Designing a minibinder against an MBL fold metallo-hydrolase

The site on this target, an MBL fold metallo-hydrolase from Actinomycetes, poses a problem of mixed chemistry. Its strands present mostly nonpolar side chains, while the surrounding loops add histidines, aspartates, threonines and exposed backbone. A binder has to cover the greasy surface while accommodating the polar groups, which give up water when they are buried. All structures and binding effects described here come from computational models, and none is an experimental result.

Target sequence: MLNEVADGVWVRQSGWVWSNTTVIRADHGLVVVDPGIEGAELDALADDLDRLGEPVVAGFCTHPHWDHLLWHPRFGDVPRYATAACAQVAGEVRERAQAMAAETAEDVPLDLVALLTPLPCGGGAPPGGGVAH

Starting binder, 63 residues: LNYSVEFLRDDPDEGVQVYVVSDENGKVVFTAVVREKDGRYQNQVFPGRASEEQIERALREQQ

Predicted starting complex, target first:
């Protein structure tokens, strides 16, 4: 269940100690970070997102754990992004993540697992952002 | 939509990455503070640009 923790910010705590899903209201709609699915609860997350009443415009993945690599058409047909390093690992583990999802969660769209678009590094060199990657 | 990433910290010895994700207008959407150790990840996500204080607290809590 998504809990509002600040204006325009919701968190769903996983039963796993190290991961949450964060939903943020951005200028064009909702951004979903680390959509975490404990067990077969993709529909529950989708129901929560529907209750917010705003379209999802992008997903993000900060770490490549299989239960955060899942997606569902009900979340929206939108890109999911990660750092280049995270996207690379997600690609390396995709088949294992699909196998784990198939054994653990019913009705998971396996063709959507771990499909991440690498984020480009920002142009220019703003203060505090000078580390190249 | 075009998003971009800017790394505020990248410390491979500590397994730490701190970065911001911005939209195409340059508005920061969130800050991620991520630690990886022995294949295990800890992460915290802040809306907008996190302060240095928030980042340091997150890094302490991840140990």
């Amino acid at each position: 269940m998504l809990n509002e923790v600040a204006d325009g910010v919701w968190v769903r705590q996983s039963g796993w100690v190290w991961s949450n899903t964060t939903v943020i209201r951005a200028d064009h709609g909702l951004v979903v970070v680390d959509p975490g699915i404990e067990g077969a609860e993709l529909d529950a997350l989708a129901d929560d997102l529907d209750r917010l009443g705003e379209p999802v415009v992008a997903g993000f993945c900060t770490h490549p754990h299989w239960d955060h690599l899942l997606w569902h058409p009900r979340f929206g047909d939108v890109p999911r992004y990660a750092t280049a390093a995270c996207a690379q690992v997600a690609g390396e583990v995709r088949e294992r993540a699909q196998a784990m999802a198939a054994e653990t969660a019913e009705d998971v769209p396996l063709d959507l697992v771990a499909l991440l678009t690498p984020l480009p590094c920002g142009g220019g060199a703003p203060p505090g952002g000078g580390v190249a990657h | 939509l075009n998003y971009s990433v800017e790394f505020l910290r990248d410390d491979p010895d500590e397994g730490v990455q701190v970065y911001v994700v911005s939209d195409e207008n340059g508005k920061v959407v969130f800050t991620a503070v991520v630690r990886e150790k022995d294949g295990r990840y800890q992460n915290q996500v802040f809306p907008g640009r996190a302060s240095e204080e928030q980042i340091e607290r997150a890094l302490r809590e991840q140990q």

The starting binder meets the target mainly through its strands and its N-terminal loop. Binder Tyr3, Val21 and Phe30 gather around target Phe60, and binder Val5 pairs its backbone with target Pro120 and Gly122. On the binder's fourth strand, Tyr41, Asn43 and Val45 run from the target's histidine-rich loop to its Thr22 and Val33. Each variant is made from the best design so far and compared with it, and all substitutions are in the binder.

Variant 1. V34S leaves predicted binding about the same. Binder Val34, on the third strand, only grazes target Thr62, and the smaller, polar serine makes no lasting contact. The valine seems to offer little that can be lost, and the starting design remains the best so far.

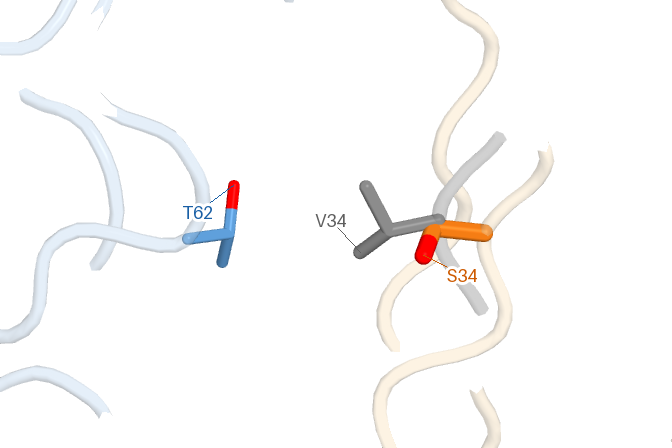
V34S near target Thr62, with the old side chain in gray, the new one in orange and target residues in blue. Here and below, any dashes link polar atoms that lie close in one sampled model; the text follows the consensus of the predictions, so the two can differ.

Variant 2. L1S+E52L brings a predicted gain. At the binder's N-terminus, Leu1 lies against target His28 and Val57 and forms a backbone hydrogen bond to target Tyr81. Ser1 gives these up and touches target Pro120, as binder Ser4 now does too. Position 52, in the binder's helix, has no steady target contact as either glutamate or leucine. The terminus may settle more comfortably, or leucine may stabilize the helix, but the two effects cannot be separated. Both substitutions are carried forward.

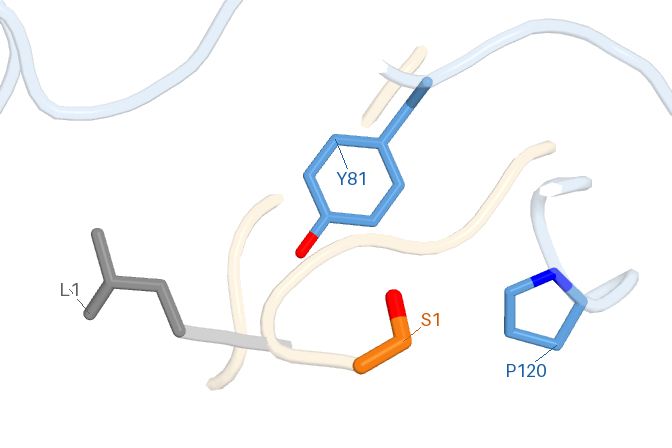
L1S with target Tyr81 and Pro120, the old binder laid onto the new pose.

Variant 3. F30E causes a large predicted loss. Binder Phe30, on the third strand, spreads its ring over target Ile24, Val33 and Phe60, whereas glutamate reaches only Phe60. Binder Val29 also loses target Val31, and binder Gln42 loses target Trp18. The likely cost is twofold: nonpolar packing disappears, and a carboxylate sits among side chains that cannot replace its hydrogen bonds to water. Phe30 stays.

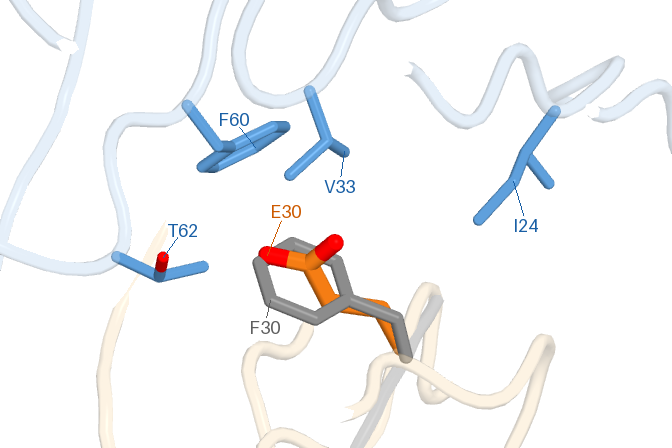
F30E with target Ile24, Val33, Phe60 and Thr62.

Variant 4. With E24D+A32L, the outcome is a predicted loss. Binder Glu24, in a loop, brushes target His28, and the shorter aspartate has no steady contact. On the third strand, replacing Ala32 with leucine turns a faint touch on target Thr62 into full packing. Binder Tyr41 gains packing and hydrogen bonds with Thr62 but leaves target Pro64, while binder Asn43 loses its hydrogen bond to Thr62 and binder Val29 loses target Val31. Leucine may be crowding its neighbors, although E24D could share the blame. Neither is kept.

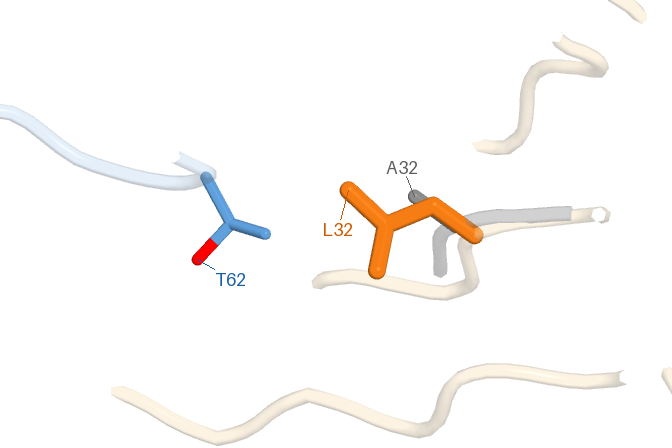
A32L beside target Thr62.

Variant 5. V45S produces a predicted loss. Binder Val45, on the fourth strand, nestles against target Thr22 and Val33, while serine only skims these residues and target Thr62. Nearby, binder Asn43 loses its hydrogen bond to Thr62 and gains contact with target His63. Valine's branched, nonpolar side chain probably fills this space better than a small hydroxyl-bearing one, and it also suits a strand. It is retained.

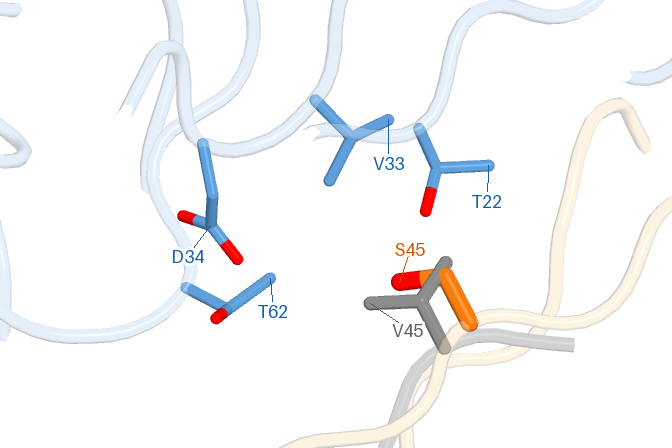
V45S with target Thr22, Val33, Asp34 and Thr62.

Variant 6. D10I makes no appreciable difference to predicted binding. Binder Asp10, on the first strand, hydrogen-bonds to target His133. Isoleucine cannot do so and finds no other partner, and the contact between binder Gln42 and target Trp18 also lapses. A hydrogen bond at the edge of an interface competes with water, which may explain why this one is dispensable. The design keeps Asp10.

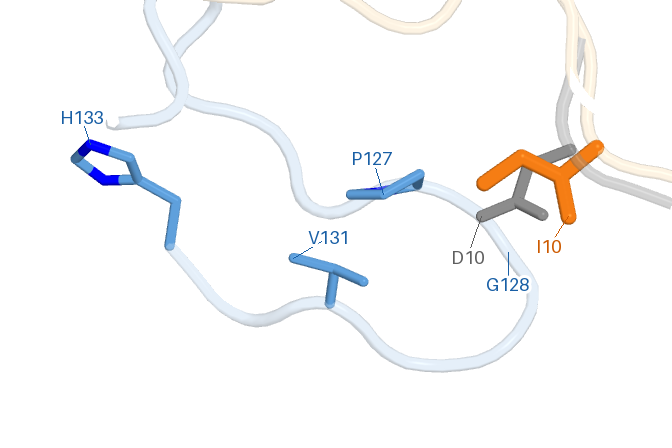
D10I with target Pro127, Gly128, Val131 and His133.

Variant 7. Predicted binding holds level with N43V. Binder Asn43, on the fourth strand, hydrogen-bonds to target Asp34 and Thr62. Valine instead rests against target Thr62 and His63, while binder Val29 gains target Ile24 and binder Gln44 gains target Trp18. The added packing seems to make up for the lost hydrogen bonds without exceeding their value, so the substitution is not adopted.

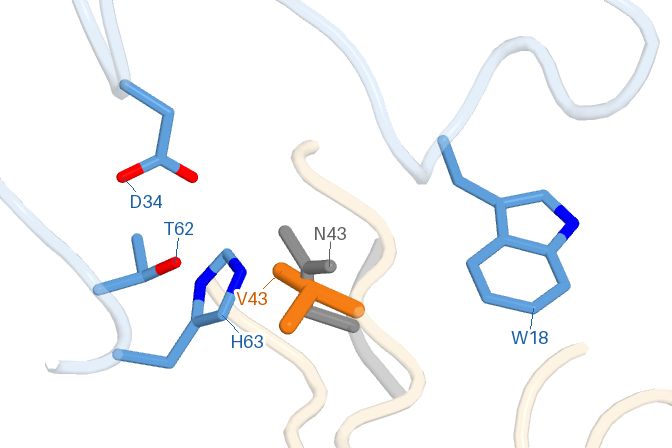
N43V with target Trp18, Asp34, Thr62 and His63.

Variant 8. K27E gives neither a predicted gain nor a loss. Binder Lys27, in a loop, forms a salt bridge with target Asp27, and glutamate puts a negative charge beside that same aspartate. Exchanging attraction for repulsion might be expected to hurt. That it does not suggests that water screens these charges or that the loop can adjust. Lys27 remains.

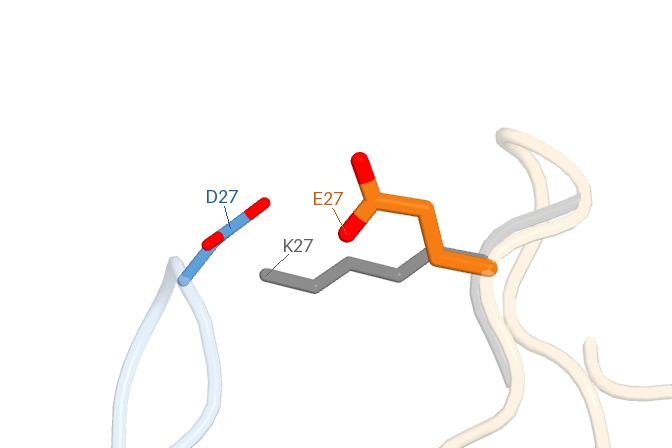
K27E beside target Asp27.

Variant 9. For E6R+N25Q, the prediction is essentially unchanged. Binder position 6, on the first strand, has no steady target contact with either charge. In the binder's loop, glutamine at position 25 just reaches target Asp27, which the shorter asparagine does not, and binder Gln42 loses target Trp18. Both substituted side chains probably face mostly water, and neither substitution is carried forward.

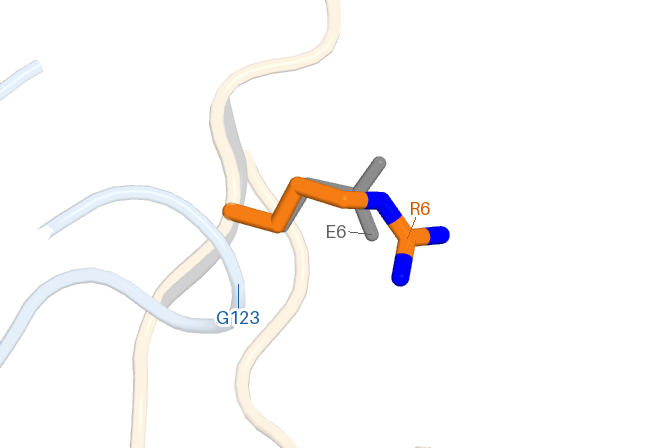
E6R near target Gly123.

Variant 10. D23F has no clear effect on predicted binding. Binder Asp23, in a loop, lies close to the like charge of target Asp27. Phenylalanine removes that pairing and leans on target His28, which binder Tyr3 now also touches and hydrogen-bonds to. Binder Ser4, however, loses target Pro120. The changes may cancel, or the repulsion may have been weak from the outset. Asp23 is left in place.

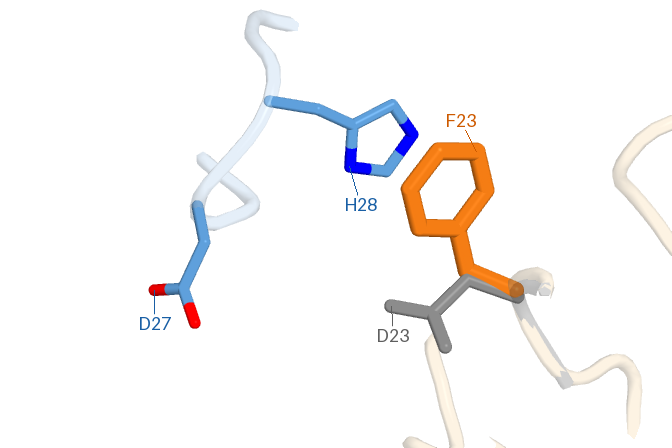
D23F with target Asp27 and His28.

Variant 11. K27R+N43L leads to a large predicted loss. Beforehand, binder Lys27 pairs with target Asp27, and binder Asn43 hydrogen-bonds to target Asp34 and Thr62. The variant has no reliably modelled binding arrangement, so its contacts cannot explain the result. Arginine preserves the charge at a position that tolerates even reversal, which casts suspicion on leucine. It reaches farther than the tolerated valine and may not fit, but it is not tested alone. Both substitutions are dropped.

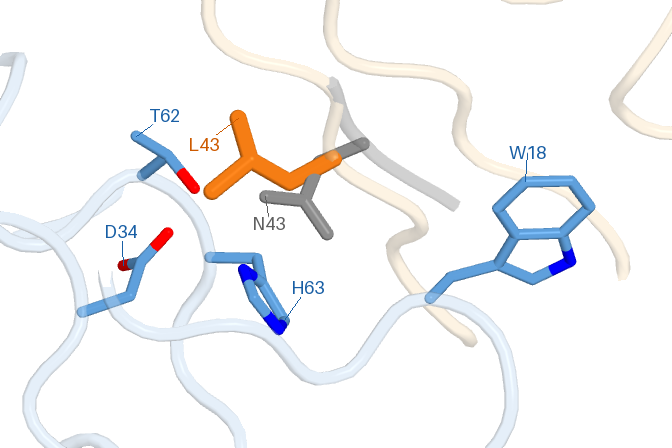
N43L with target Trp18, Asp34, Thr62 and His63, the variant laid onto the earlier design's pose.

Variant 12. A predicted loss follows V21L. Binder position 21, on the second strand, contacts target Phe60 as either valine or leucine, so the differences lie nearby. Binder Tyr3 gains target Leu119 and binder Val29 gains target Ile24, but binder Ser4 loses target Pro120. Binder Val5 loses both its backbone hydrogen bond with Pro120 and its contact with target Cys121. The longer leucine seems to nudge the first strand away from its partner, showing how a conservative substitution can act beyond its own contacts. Val21 stays.

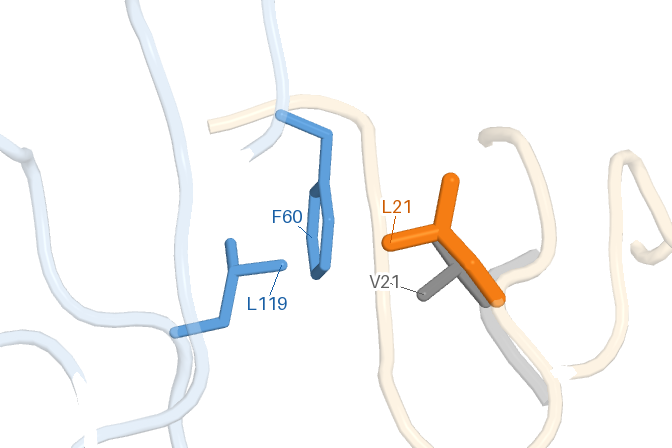
V21L with target Phe60 and Leu119.

Variant 13. N43S yields a predicted gain. Serine gives up the asparagine's hydrogen bond to target Asp34, keeps the one to target Thr62 and adds contact with target His63. Binder Gln42 loses target Trp18. Valine also reaches His63 without a gain, so serine's advantage may lie in combining a compact fit with a hydroxyl for Thr62. A preference for small side chains would also agree with the loss in the variant containing Leu43. N43S joins L1S+E52L in the best design so far.

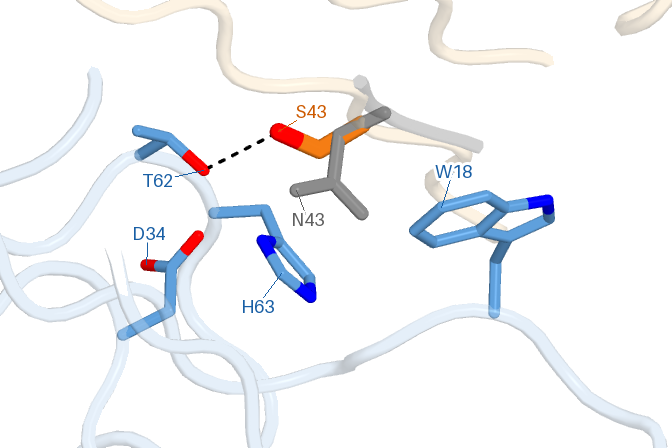
N43S with target Trp18, Asp34, Thr62 and His63.

Variant 14. Y3F+V29D results in a large predicted loss. Binder Tyr3, in the N-terminal loop, lies across target Ala58, Phe60 and Tyr81, and phenylalanine retains only Tyr81. On the third strand, binder Val29 touches target Val31, whereas aspartate sits near the like charge of target Asp27. The binder also docks differently. Replacing a nonpolar strand residue with a charge is a plausible cause, but the missing tyrosine hydroxyl may matter too. Neither substitution is kept.

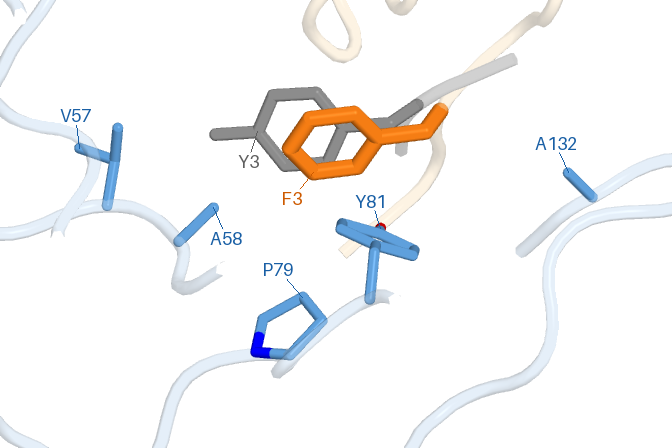
Y3F with target Val57, Ala58, Pro79, Tyr81 and Ala132, the old binder laid onto the new pose.

Variant 15. The predicted loss from D23S+V45Y is large. Binder Ser23 removes a negative charge near target Asp27 and makes only slight contact there. Binder Tyr45 keeps the valine's contacts with target Thr22 and Val33, extends to target Asp34 and Thr62, and hydrogen-bonds to the backbone of target Asn20 and Val33. Elsewhere, binder Asn25 and Tyr41 gain hydrogen bonds to target Asp27 and His65, respectively, and binder Val29 trades target Val31 for Ile24. These richer contacts do not explain the loss. Since position 23 tolerates phenylalanine, strain from the bulky Tyr45 is the likelier, though unproven, cause. The pair is set aside.

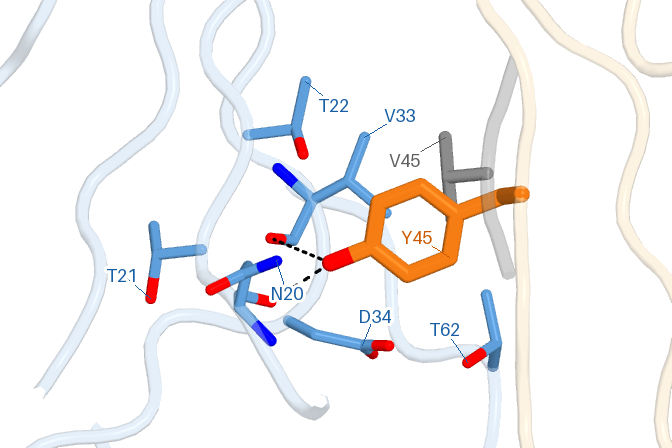
V45Y with target Asn20, Thr21, Thr22, Val33, Asp34 and Thr62.

Variant 16. S1V+A32P incurs a large predicted loss. In the best design so far, binder Ser1 only brushes target Tyr81, and binder Ala32 is just within reach of target Thr62. No dependable placement emerges for the variant, so there are no new contacts to compare. Proline lacks a backbone amide hydrogen and restricts backbone shape, and it could therefore disrupt the third strand, which also carries Phe30. A contribution from Val1 cannot be excluded. Neither is carried forward.

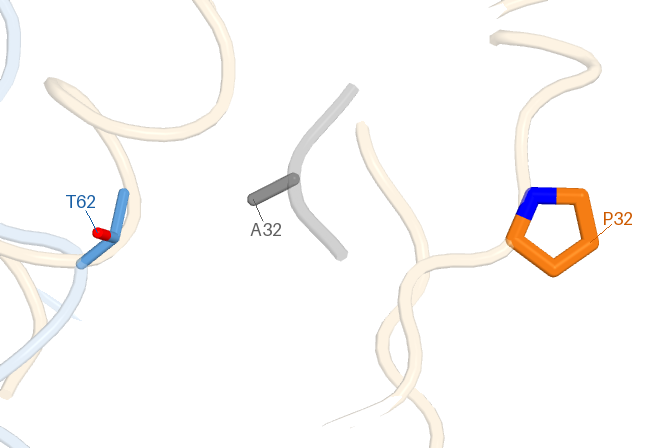
A32P near target Thr62, the variant laid onto the earlier design's pose.

Variant 17. K27E, now made in the design containing Ser43, leaves predicted binding about where it is. The salt bridge from binder Lys27 to target Asp27 disappears, and this time the glutamate has no steady target contact. Together with variant 8, this suggests that the salt bridge contributes little. The design keeps Lys27.

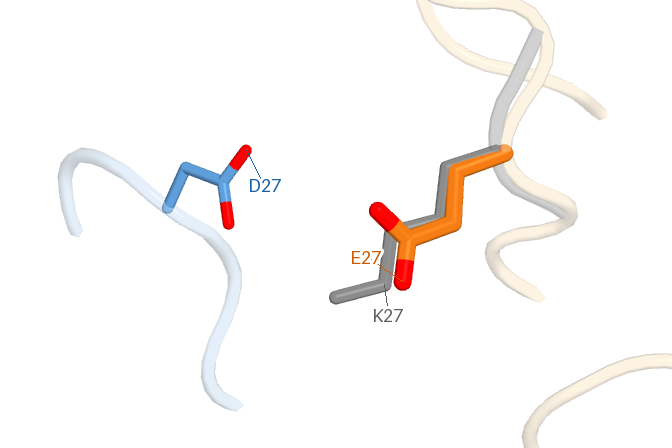
K27E near target Asp27.

The best design overall is variant 13, which carries L1S+N43S+E52L. It shows a predicted gain over the starting binder, and its interface is modelled with confidence.

Final binder: SNYSVEFLRDDPDEGVQVYVVSDENGKVVFTAVVREKDGRYQSQVFPGRASLEQIERALREQQ

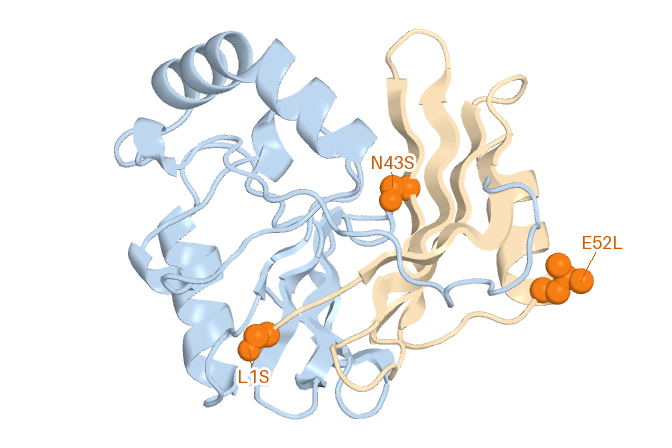
The whole final complex, with the target in pale blue, the binder in pale orange and the side chains that differ from the start as orange spheres.

The predictions favor a binder that covers the target's nonpolar strands with closely fitting side chains. The clearest cases are binder Phe30 over target Ile24, Val33 and Phe60, binder Val21 against target Phe60, and binder Val45 against target Thr22 and Val33. Binder Tyr3 and Val29 extend this surface, though they are only substituted together. Binder Val5 pairs with the backbone of target Pro120 and Gly122, and binder Tyr41 covers target His63, Pro64 and His65, but neither is tested by substitution. Beside target Thr62 and His63, the predictions favor a small hydrogen-bonding side chain, serine, at binder position 43. They also favor Ser1 and Leu52 as a pair.

Binder positions 6, 10, 23, 25, 27 and 34 accept substitutions with little predicted effect, and adjusting the charge around target Asp27 brings no predicted gain. The predictions argue against a charge at binder position 30, a longer side chain at 21 and a small polar one at 45. Less certainly, because these come from paired substitutions, they disfavor aspartate at 29, leucine or proline at 32, leucine at 43 and tyrosine at 45. In these models, the target rewards side chains that fit the available space more than those that simply add contacts.